The target is translation initiation factor 2 subunit beta from Archaea.

Target sequence: MAEEYDYNKLLEKARKQLPDKVFKHERLEMPKLSSLIEGNRTFVKRFTDATSIIRRDSKHVMKYLAKELGSQANMEGTSAVFQGKFGSYTINTKFAKYVDLYVLCTECKKPDTTLIKENRMTFVKCEACGAKKHVDEIK

Starting binder: MSKEKILEILKELKEIGNKELVDEIIEEVKKGFSPYFILYYLYYYEEDFGESFKEVIERLKKLQ

A model of the two together, with the target as the first chain:
Amino acid sequence: MAEEYDYNKLLEKARKQLPDKVFKHERLEMPKLSSLIEGNRTFVKRFTDATSIIRRDSKHVMKYLAKELGSQANMEGTSAVFQGKFGSYTINTKFAKYVDLYVLCTECKKPDTTLIKENRMTFVKCEACGAKKHVDEIK
Amino acid sequence: MSKEKILEILKELKEIGNKELVDEIIEEVKKGFSPYFILYYLYYYEEDFGESFKEVIERLKKLQ
């Protein structure tokens, strides 16, 4: 009886054993983007390190984030610089959406994917299960 | 999976803590952020919600 009501400990165990779909993300190392607002600009430091972890071209990721933020962006060294004041949660949530849309396989949920271009269209190709998914171009 | 029920649960989470993060998640769910990926992303920020986190996660799991 007391064990039924000790849900905090049971939930901690359940958290370590996430559902199969979520657990298949165990190899995903999605970095937290470190951002700093300075004046009317937002700097994402070591942006190239973060995009390398997810194995994506920094310019492709930066272009996605800029579009989602309604902002212009430039690379400055290893940093991405966005015009405007954007909070860390805003940037990281849009980065997480990028990973969901452009990095994770929709079939097996593994991050072992590459972007390929065929006939002016972009696809996410999964190297683990072979699935190929069309994704939107980033203008 | 019901997007409306997911949004209701997220609105409750917003009242528990980290309103700024939850608002961003809610906006992305409206735009098609994967309900399945929401669990992974929330665990990434688990410490921001404290003890109430587990109750919300259990309700989200039941919608999966």
């Amino acid at each position: 009886m007391a064990e039924e009501y000790d849900y905090n400990k049971l939930l901690e165990k359940a958290r370590k054993q996430l559902p199969d779909k979520v657990f298949k993300h165990e190899r995903l190392e999605m970095p937290k983007l470190s951002s700093l607002i300075e004046g009317n600009r937002t700097f994402v430091k070591r942006f190239t390190d973060a995009t390398s972890i997810i194995r994506r071209d920094s310019k492709h990721v930066m272009k996605y984030l800029a579009k989602e933020l309604g902002s212009q962006a430039n690379m400055e060294g290893t940093s991405a610089v966005f015009q405007g004041k954007f909070g860390s949660y805003t940037i990281n949530t849009k980065f997480a959406k990028y990973v969901d849309l452009y990095v994770l396989c929709t079939e097996c949920k593994k991050p072992d994917t590459t972007l390929i271009k065929e006939n002016r269209m972009t696809f996410v190709k999964c190297e683990a299960c072979g699935a190929k998914k069309h994704v939107d171009e980033i203008k | 999976m019901s997007k409306e029920k997911i949004l209701e649960i997220l609105k409750e989470l917003k009242e528990i803590g980290n309103k700024e993060l939850v608002d961003e998640i809610i906006e992305e769910v409206k735009k098609g952020f994967s309900p399945y990926f929401i669990l992974y992303y929330l665990y990434y920020y688990e410490e921001d919600f404290g003890e109430s986190f587990k109750e919300v996660i259990e309700r989200l799991k039941k919608l999966q």

Every structure and every verdict on binding here comes from computation, with nothing measured.

## Trial 1

What does valine in place of the binder's Leu21 do? The model makes this design far less likely to bind than the starting one, which stays the reference. Leu21, in the second helix, rests against the target's Tyr89, while the variant finds no reliable binding position. Valine, shorter and less suited to helices, may support that contact poorly.

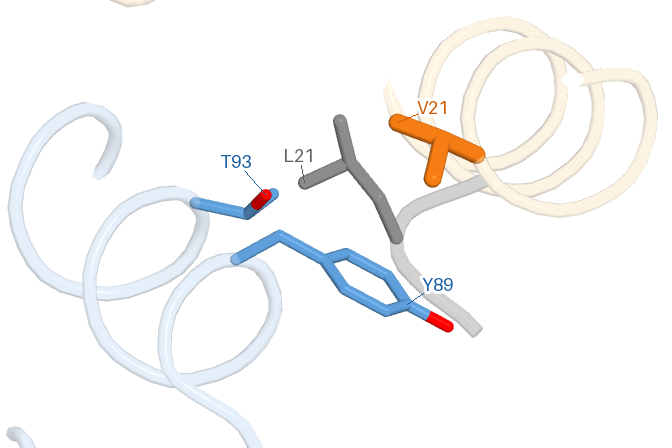
Valine replacing Leu21 near Tyr89 and Thr93, with the old side chain gray, the new one orange and target residues blue. Dashes in these pictures mark polar contacts in a single prediction; the description keeps to bonds found in a majority of the models.

## Trial 2

How does the binder fare with aspartates in place of Tyr44 and Glu46, both in its third helix? The pair is predicted to be very harmful, leaving no dependable complex. Tyr44 lies against the target's Met30 and Lys32 and hydrogen-bonds to their backbone; Glu46 has no lasting target contact. Aspartate tends to destabilize helices, but either mutation could be responsible.

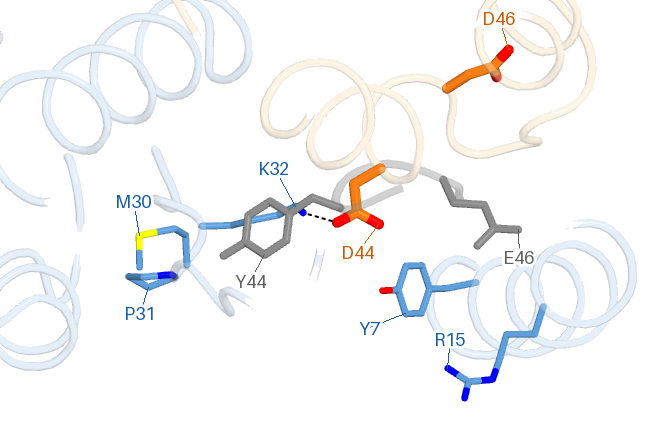
Aspartates replacing Tyr44 and Glu46, with the target's Met30, Pro31 and Lys32.

## Trial 3

What about lysine in place of Leu21 with histidine in place of Tyr41? Binding becomes far less likely, by the model, and the binder's placement is uncertain. Leu21 normally touches the target's Tyr89, while Tyr41, in the third helix, meets Met30, Thr93 and Ala96 and hydrogen-bonds to Asn92 and Thr93. With both sites altered, the blame cannot be divided.

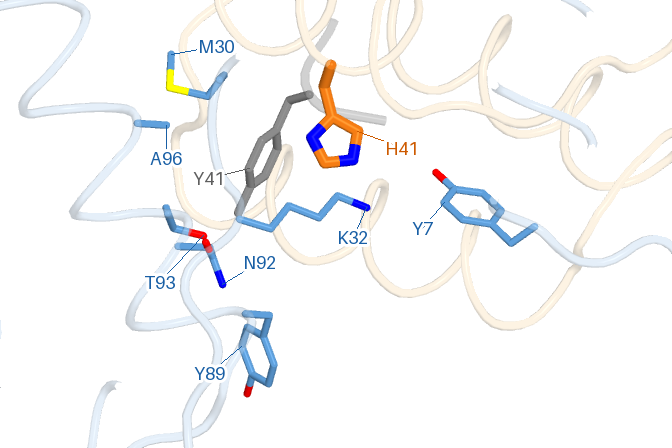
Histidine replacing Tyr41, near the target's Met30, Asn92, Thr93 and Ala96.

## Trial 4

What follows from histidine in place of Glu46 alone? This is predicted to be severely harmful, with no convincing complex. Since Glu46 holds no steady contact with the target, the contacts do not explain the loss.

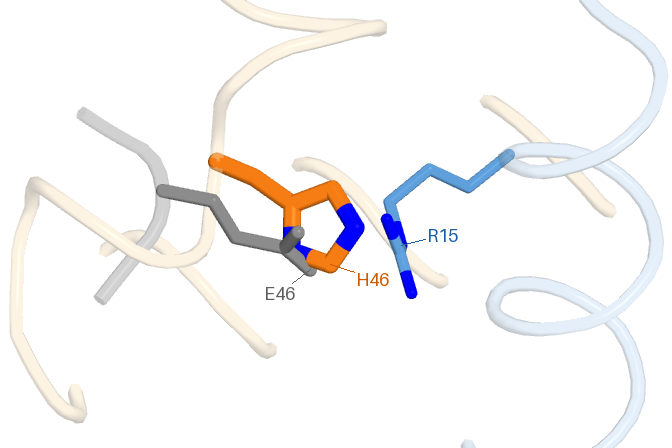
Histidine replacing Glu46 near the target's Arg15, with the variant laid onto the earlier design's pose.

## Trial 5

How do asparagines in place of Glu24 and Tyr44 compare? The design is more likely to bind, by the model, and becomes the reference. Asn24, in the second helix, keeps glutamate's hydrogen bond to the target's Thr90 and still touches Tyr89 and Thr93. Asn44 retains the bond to Met30's backbone and the packing on Met30 and Lys32, so a small amide can apparently do much of the ring's work. The binder also shifts, and neither mutation can take sole credit.

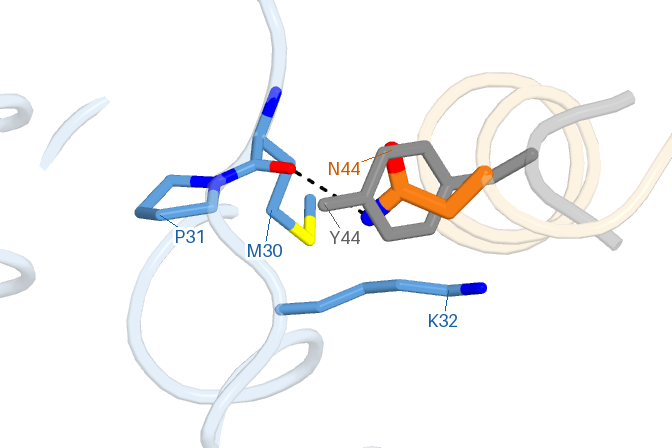
Asparagine replacing Tyr44, beside the target's Met30, Pro31 and Lys32.

## Trial 6

What happens with isoleucine in place of Phe37? The prediction is that it is very harmful. In this reference, the ring extends from the third helix onto the target's Ala96, Lys97 and Asp100, whereas the variant has no trustworthy docking position. A smaller, branched side chain may fill that space poorly in the current arrangement.

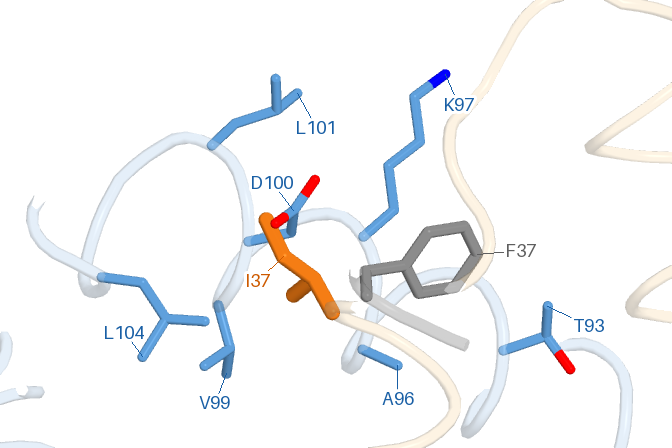
Isoleucine replacing Phe37 near the target's Ala96, Lys97 and Asp100, overlaid on the earlier design's pose.

## Trial 7

And serine in place of Glu28? The model finds binding much less likely and cannot place the binder with confidence. Glu28, in the second helix, lies on the target's Thr93 and forms a salt bridge with Lys94. Serine has neither the reach nor the charge, which probably outweighs any relief of repulsion from the target's nearby Glu68.

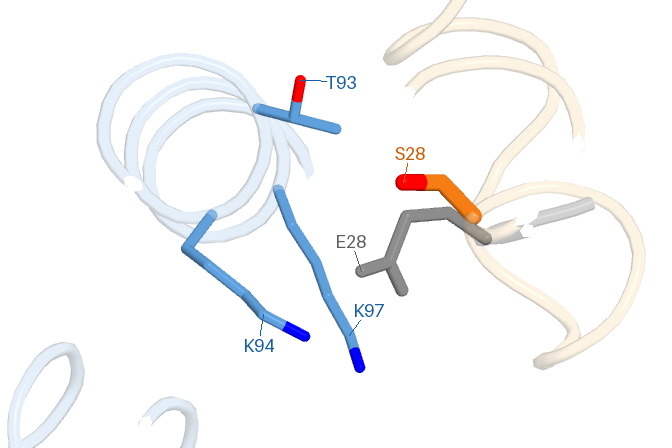
Serine replacing Glu28 near the target's Thr93, Lys94 and Lys97, overlaid on the earlier design's pose.

## Trial 8

What is the effect of serine in place of Glu20? It is predicted to be harmful, and the complex becomes uncertain. Glu20, in the second helix, leans on the target's Tyr89, and serine may be too small to cover the ring.

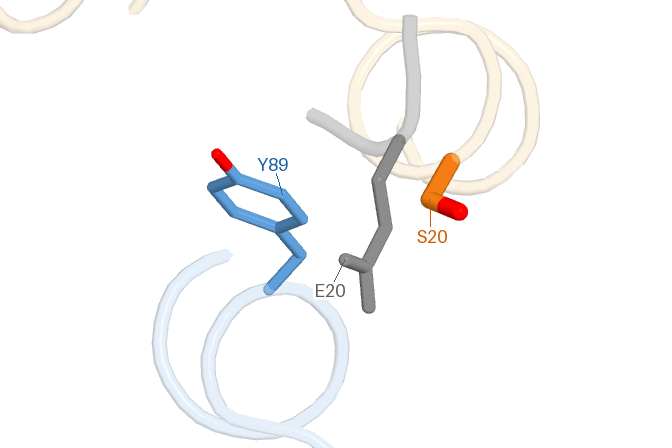
Serine replacing Glu20, beside the target's Tyr89.

## Trial 9

How does arginine in place of Tyr41 fare? This variant is far less likely to bind, by the model, and lacks a reliable pose. Tyr41 sits against the target's Asn92, Thr93 and Ala96, hydrogen-bonding to Thr93. A long, charged chain plausibly suits this uncharged patch less well than a ring does.

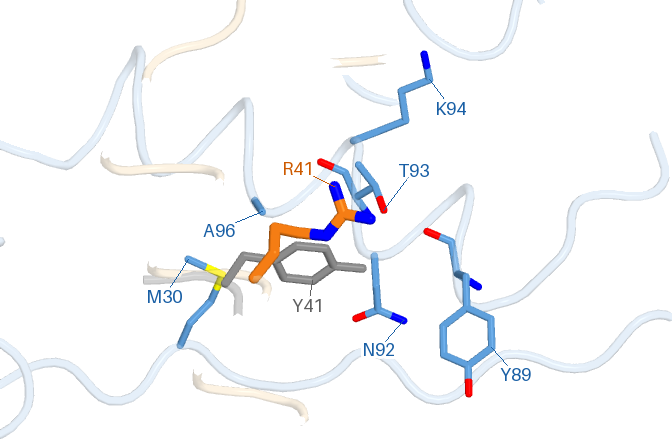
Arginine replacing Tyr41 near the target's Asn92, Thr93 and Ala96, overlaid on the earlier design's pose.

## Trial 10

What comes of methionine in place of Phe33 with isoleucine in place of Leu39? Together they are predicted to be helpful, and both enter the reference. Met33, in the loop before the third helix, preserves the packing on the target's Lys97. Ile39 only grazes the target's Glu26, where leucine had no steady contact.

The binder shifts, so that its Ser34 backbone bonds to the target's Asp100 and its Phe37 reaches Leu28 and Val99, although Asn44 loses its bond to Met30. The new seating may explain the gain, but neither mutation is tested alone.

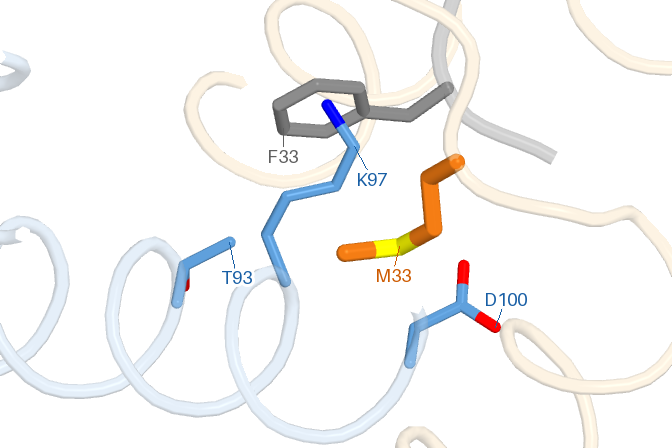
Methionine replacing Phe33, near the target's Thr93, Lys97 and Asp100.

## Trial 11

What does histidine in place of Tyr41 do on its own? Binding is less likely, by the model, so the reference stands. Histidine keeps the side-chain hydrogen bond to the target's Thr93 and picks up Asn92, but gives up Met30 and the bond to Thr93's backbone. Those losses may matter in this setting, even though the binder's Asn44 regains its bond to Met30.

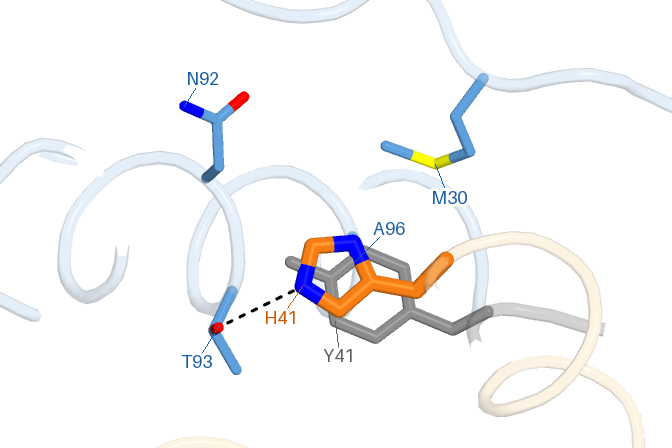
Histidine replacing Tyr41, among the target's Met30, Asn92, Thr93 and Ala96.

## Trial 12

How does isoleucine in place of Phe37 fare in the present reference? Here it is predicted to be helpful and is carried forward. Isoleucine trades the target's Leu28 for Met30 while keeping Ala96, Val99, Asp100 and Leu104, and the binder's Asn44 bonds to Met30's backbone again. The contrast with trial 6 suggests that the intervening shift puts position 37 in a largely hydrophobic pocket that suits a branched side chain.

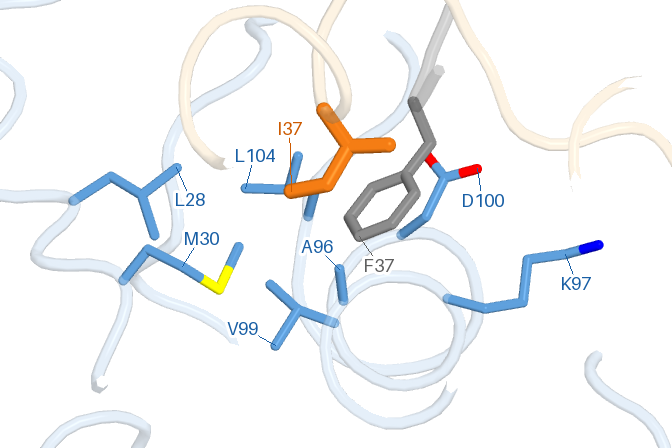
Isoleucine replacing Phe37, with the target's Leu28, Met30, Ala96, Val99, Asp100 and Leu104.

## Trial 13

What about asparagine in place of Tyr40, in the third helix? The model rates it more likely to bind, making this the new reference. Tyrosine touches the target's Phe23 and Leu28 and bonds to Phe23's backbone. Asparagine instead lies against Arg27 and Leu28 and bonds to Leu28's backbone. A short amide seems well matched to the exposed backbone of this target loop.

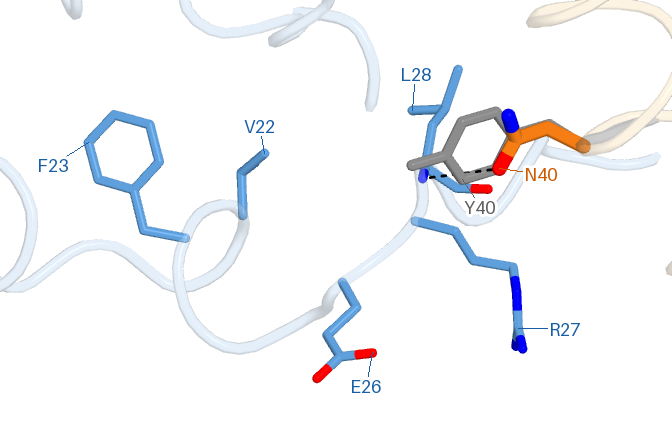
Asparagine replacing Tyr40, near the target's Phe23, Arg27 and Leu28.

## Trial 14

What results from serine in place of Met1 together with histidine in place of Tyr41? The combination is predicted to be helpful, and the reference takes on both. Neither residue at the binder's first position steadily touches the target. His41 keeps the packing on the target's Asn92, Thr93 and Ala96 and the side-chain bond to Thr93, losing the backbone bond.

Unlike in trial 11, tyrosine has no Met30 contact to surrender, and the binder's Ile37 now covers that residue. This may make histidine acceptable, though its effect cannot be separated from serine's.

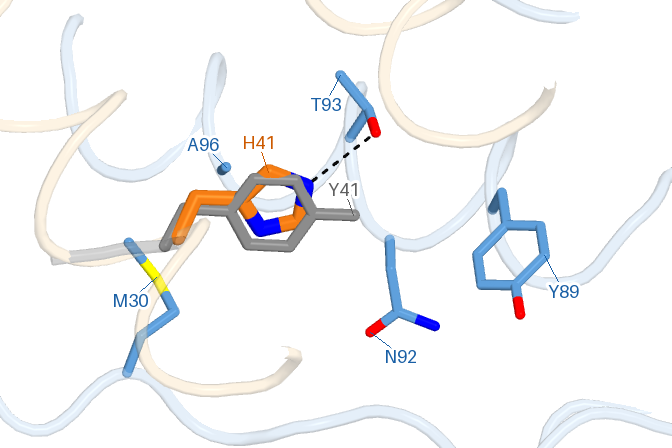
Histidine replacing Tyr41, beside the target's Asn92, Thr93 and Ala96.

## Trial 15

How do methionine in place of Leu21 and threonine in place of Ser34 perform? They leave the design less likely to bind, by the model. Met21 still touches the target's Tyr89, and Thr34 keeps serine's hydrogen bonding to Asp100 while adding packing. However, the binder's Asn24 stops packing on Thr90, and His41 on Thr93. The fit along the target's helix may loosen, through either mutation.

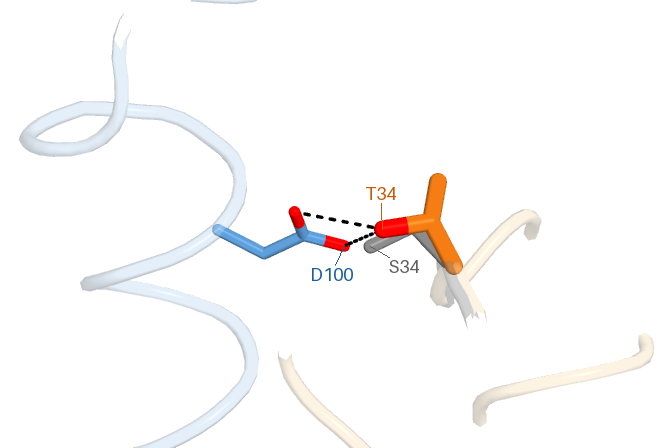
Threonine replacing Ser34, next to the target's Asp100.

## Trial 16

What does methionine in place of Asn44 change? It is predicted to be harmless but no help, so asparagine stays. Methionine keeps the packing on the target's Lys32 without the bond to Met30's backbone, and the binder's Ile37 loses touch with Met30. That hydrogen bond appears dispensable here.

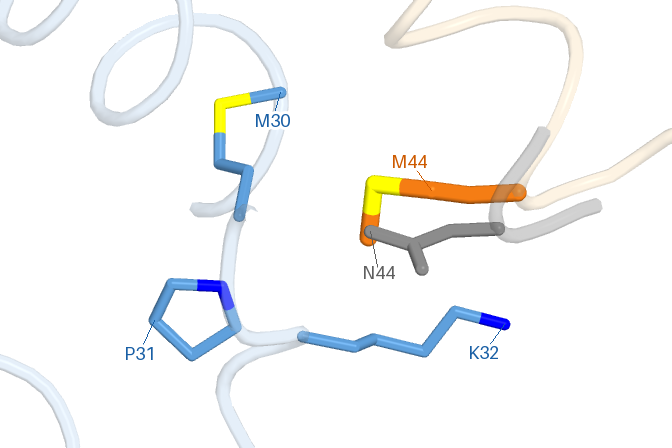
Methionine replacing Asn44, near the target's Met30, Pro31 and Lys32.

## Trial 17

What of aspartate in place of Glu20 with arginine in place of Tyr43? The model finds binding about as likely as before, and the reference is unchanged. The new aspartate still meets the target's Tyr89. Tyr43, in the third helix, packs and hydrogen-bonds with the target's Arg27; arginine instead forms a salt bridge with the target's Asp20 while bringing a like charge near Arg27. The binder's Asn40 also loses its bond to Leu28, so gains and losses may cancel.

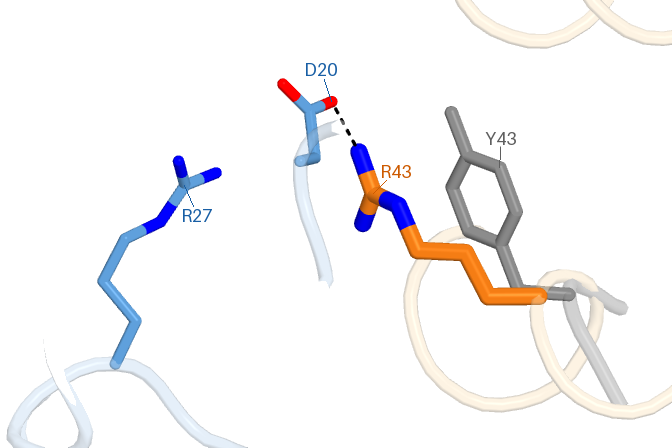
Arginine replacing Tyr43, with the target's Asp20 and Arg27.

## Trial 18

What happens with alanine in place of Leu21 and isoleucine in place of Tyr36? The two are predicted to be very harmful. Ala21 still touches the target's Tyr89, but the binder's Asn18 no longer packs there. Tyr36, in the third helix, spans the target's Leu28, Leu104 and Lys109, whereas isoleucine reaches only Leu104. Reduced coverage at either site could account for the drop.

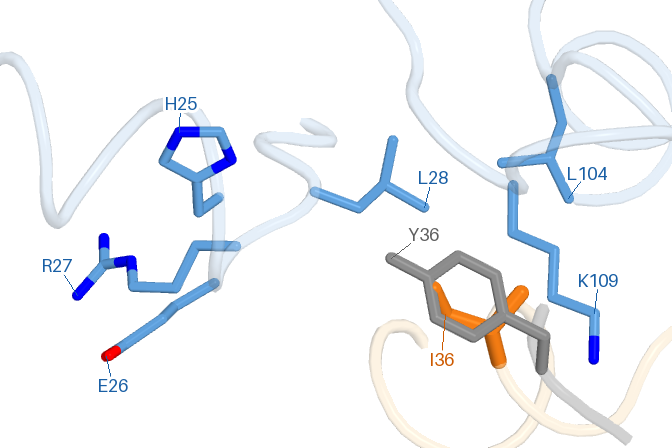
Isoleucine replacing Tyr36, near the target's Leu28, Leu104 and Lys109.

## What the target wants

The best design is the one from trial 14, which the model finds far more likely to bind than the start. It carries Ser1, Asn24, Met33, Ile37, Ile39, Asn40, His41 and Asn44.

Final binder: SSKEKILEILKELKEIGNKELVDNIIEEVKKGMSPYIIINHLYNYEEDFGESFKEVIERLKKLQ

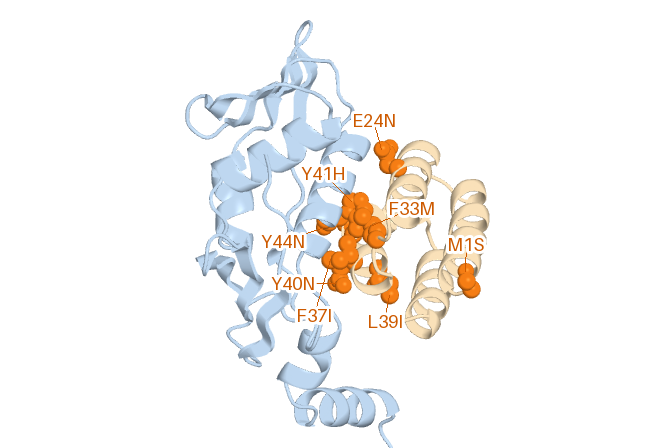
The whole final complex, with the target pale blue, the binder pale orange and side chains that differ from the start as orange spheres.

Along the target's helix, the predictions favor leucine at binder position 21 and an acidic residue at 20 against Tyr89, asparagine at 24 bonding to Thr90, and glutamate at 28 pairing with Lys94. Position 41 suits a ring that can hydrogen-bond to Thr93. Met33 covers the target's Lys97, and Ser34 bonds to its Asp100.

Toward the target's loops, the favored design has hydrophobic Ile37 among Met30, Val99 and Leu104, a broad Tyr36 across Leu28 and Leu104, and a short amide at 40 for Leu28's backbone. Positions 43 and 44 appear more tolerant.

The predictions argue against serine at 20 or 28, arginine at 41 and histidine at 46, and every variant replacing Leu21 fares worse. Isoleucine at 37 and histidine at 41 appear in favored designs only after nearby positions change, so each needs judging in its surroundings.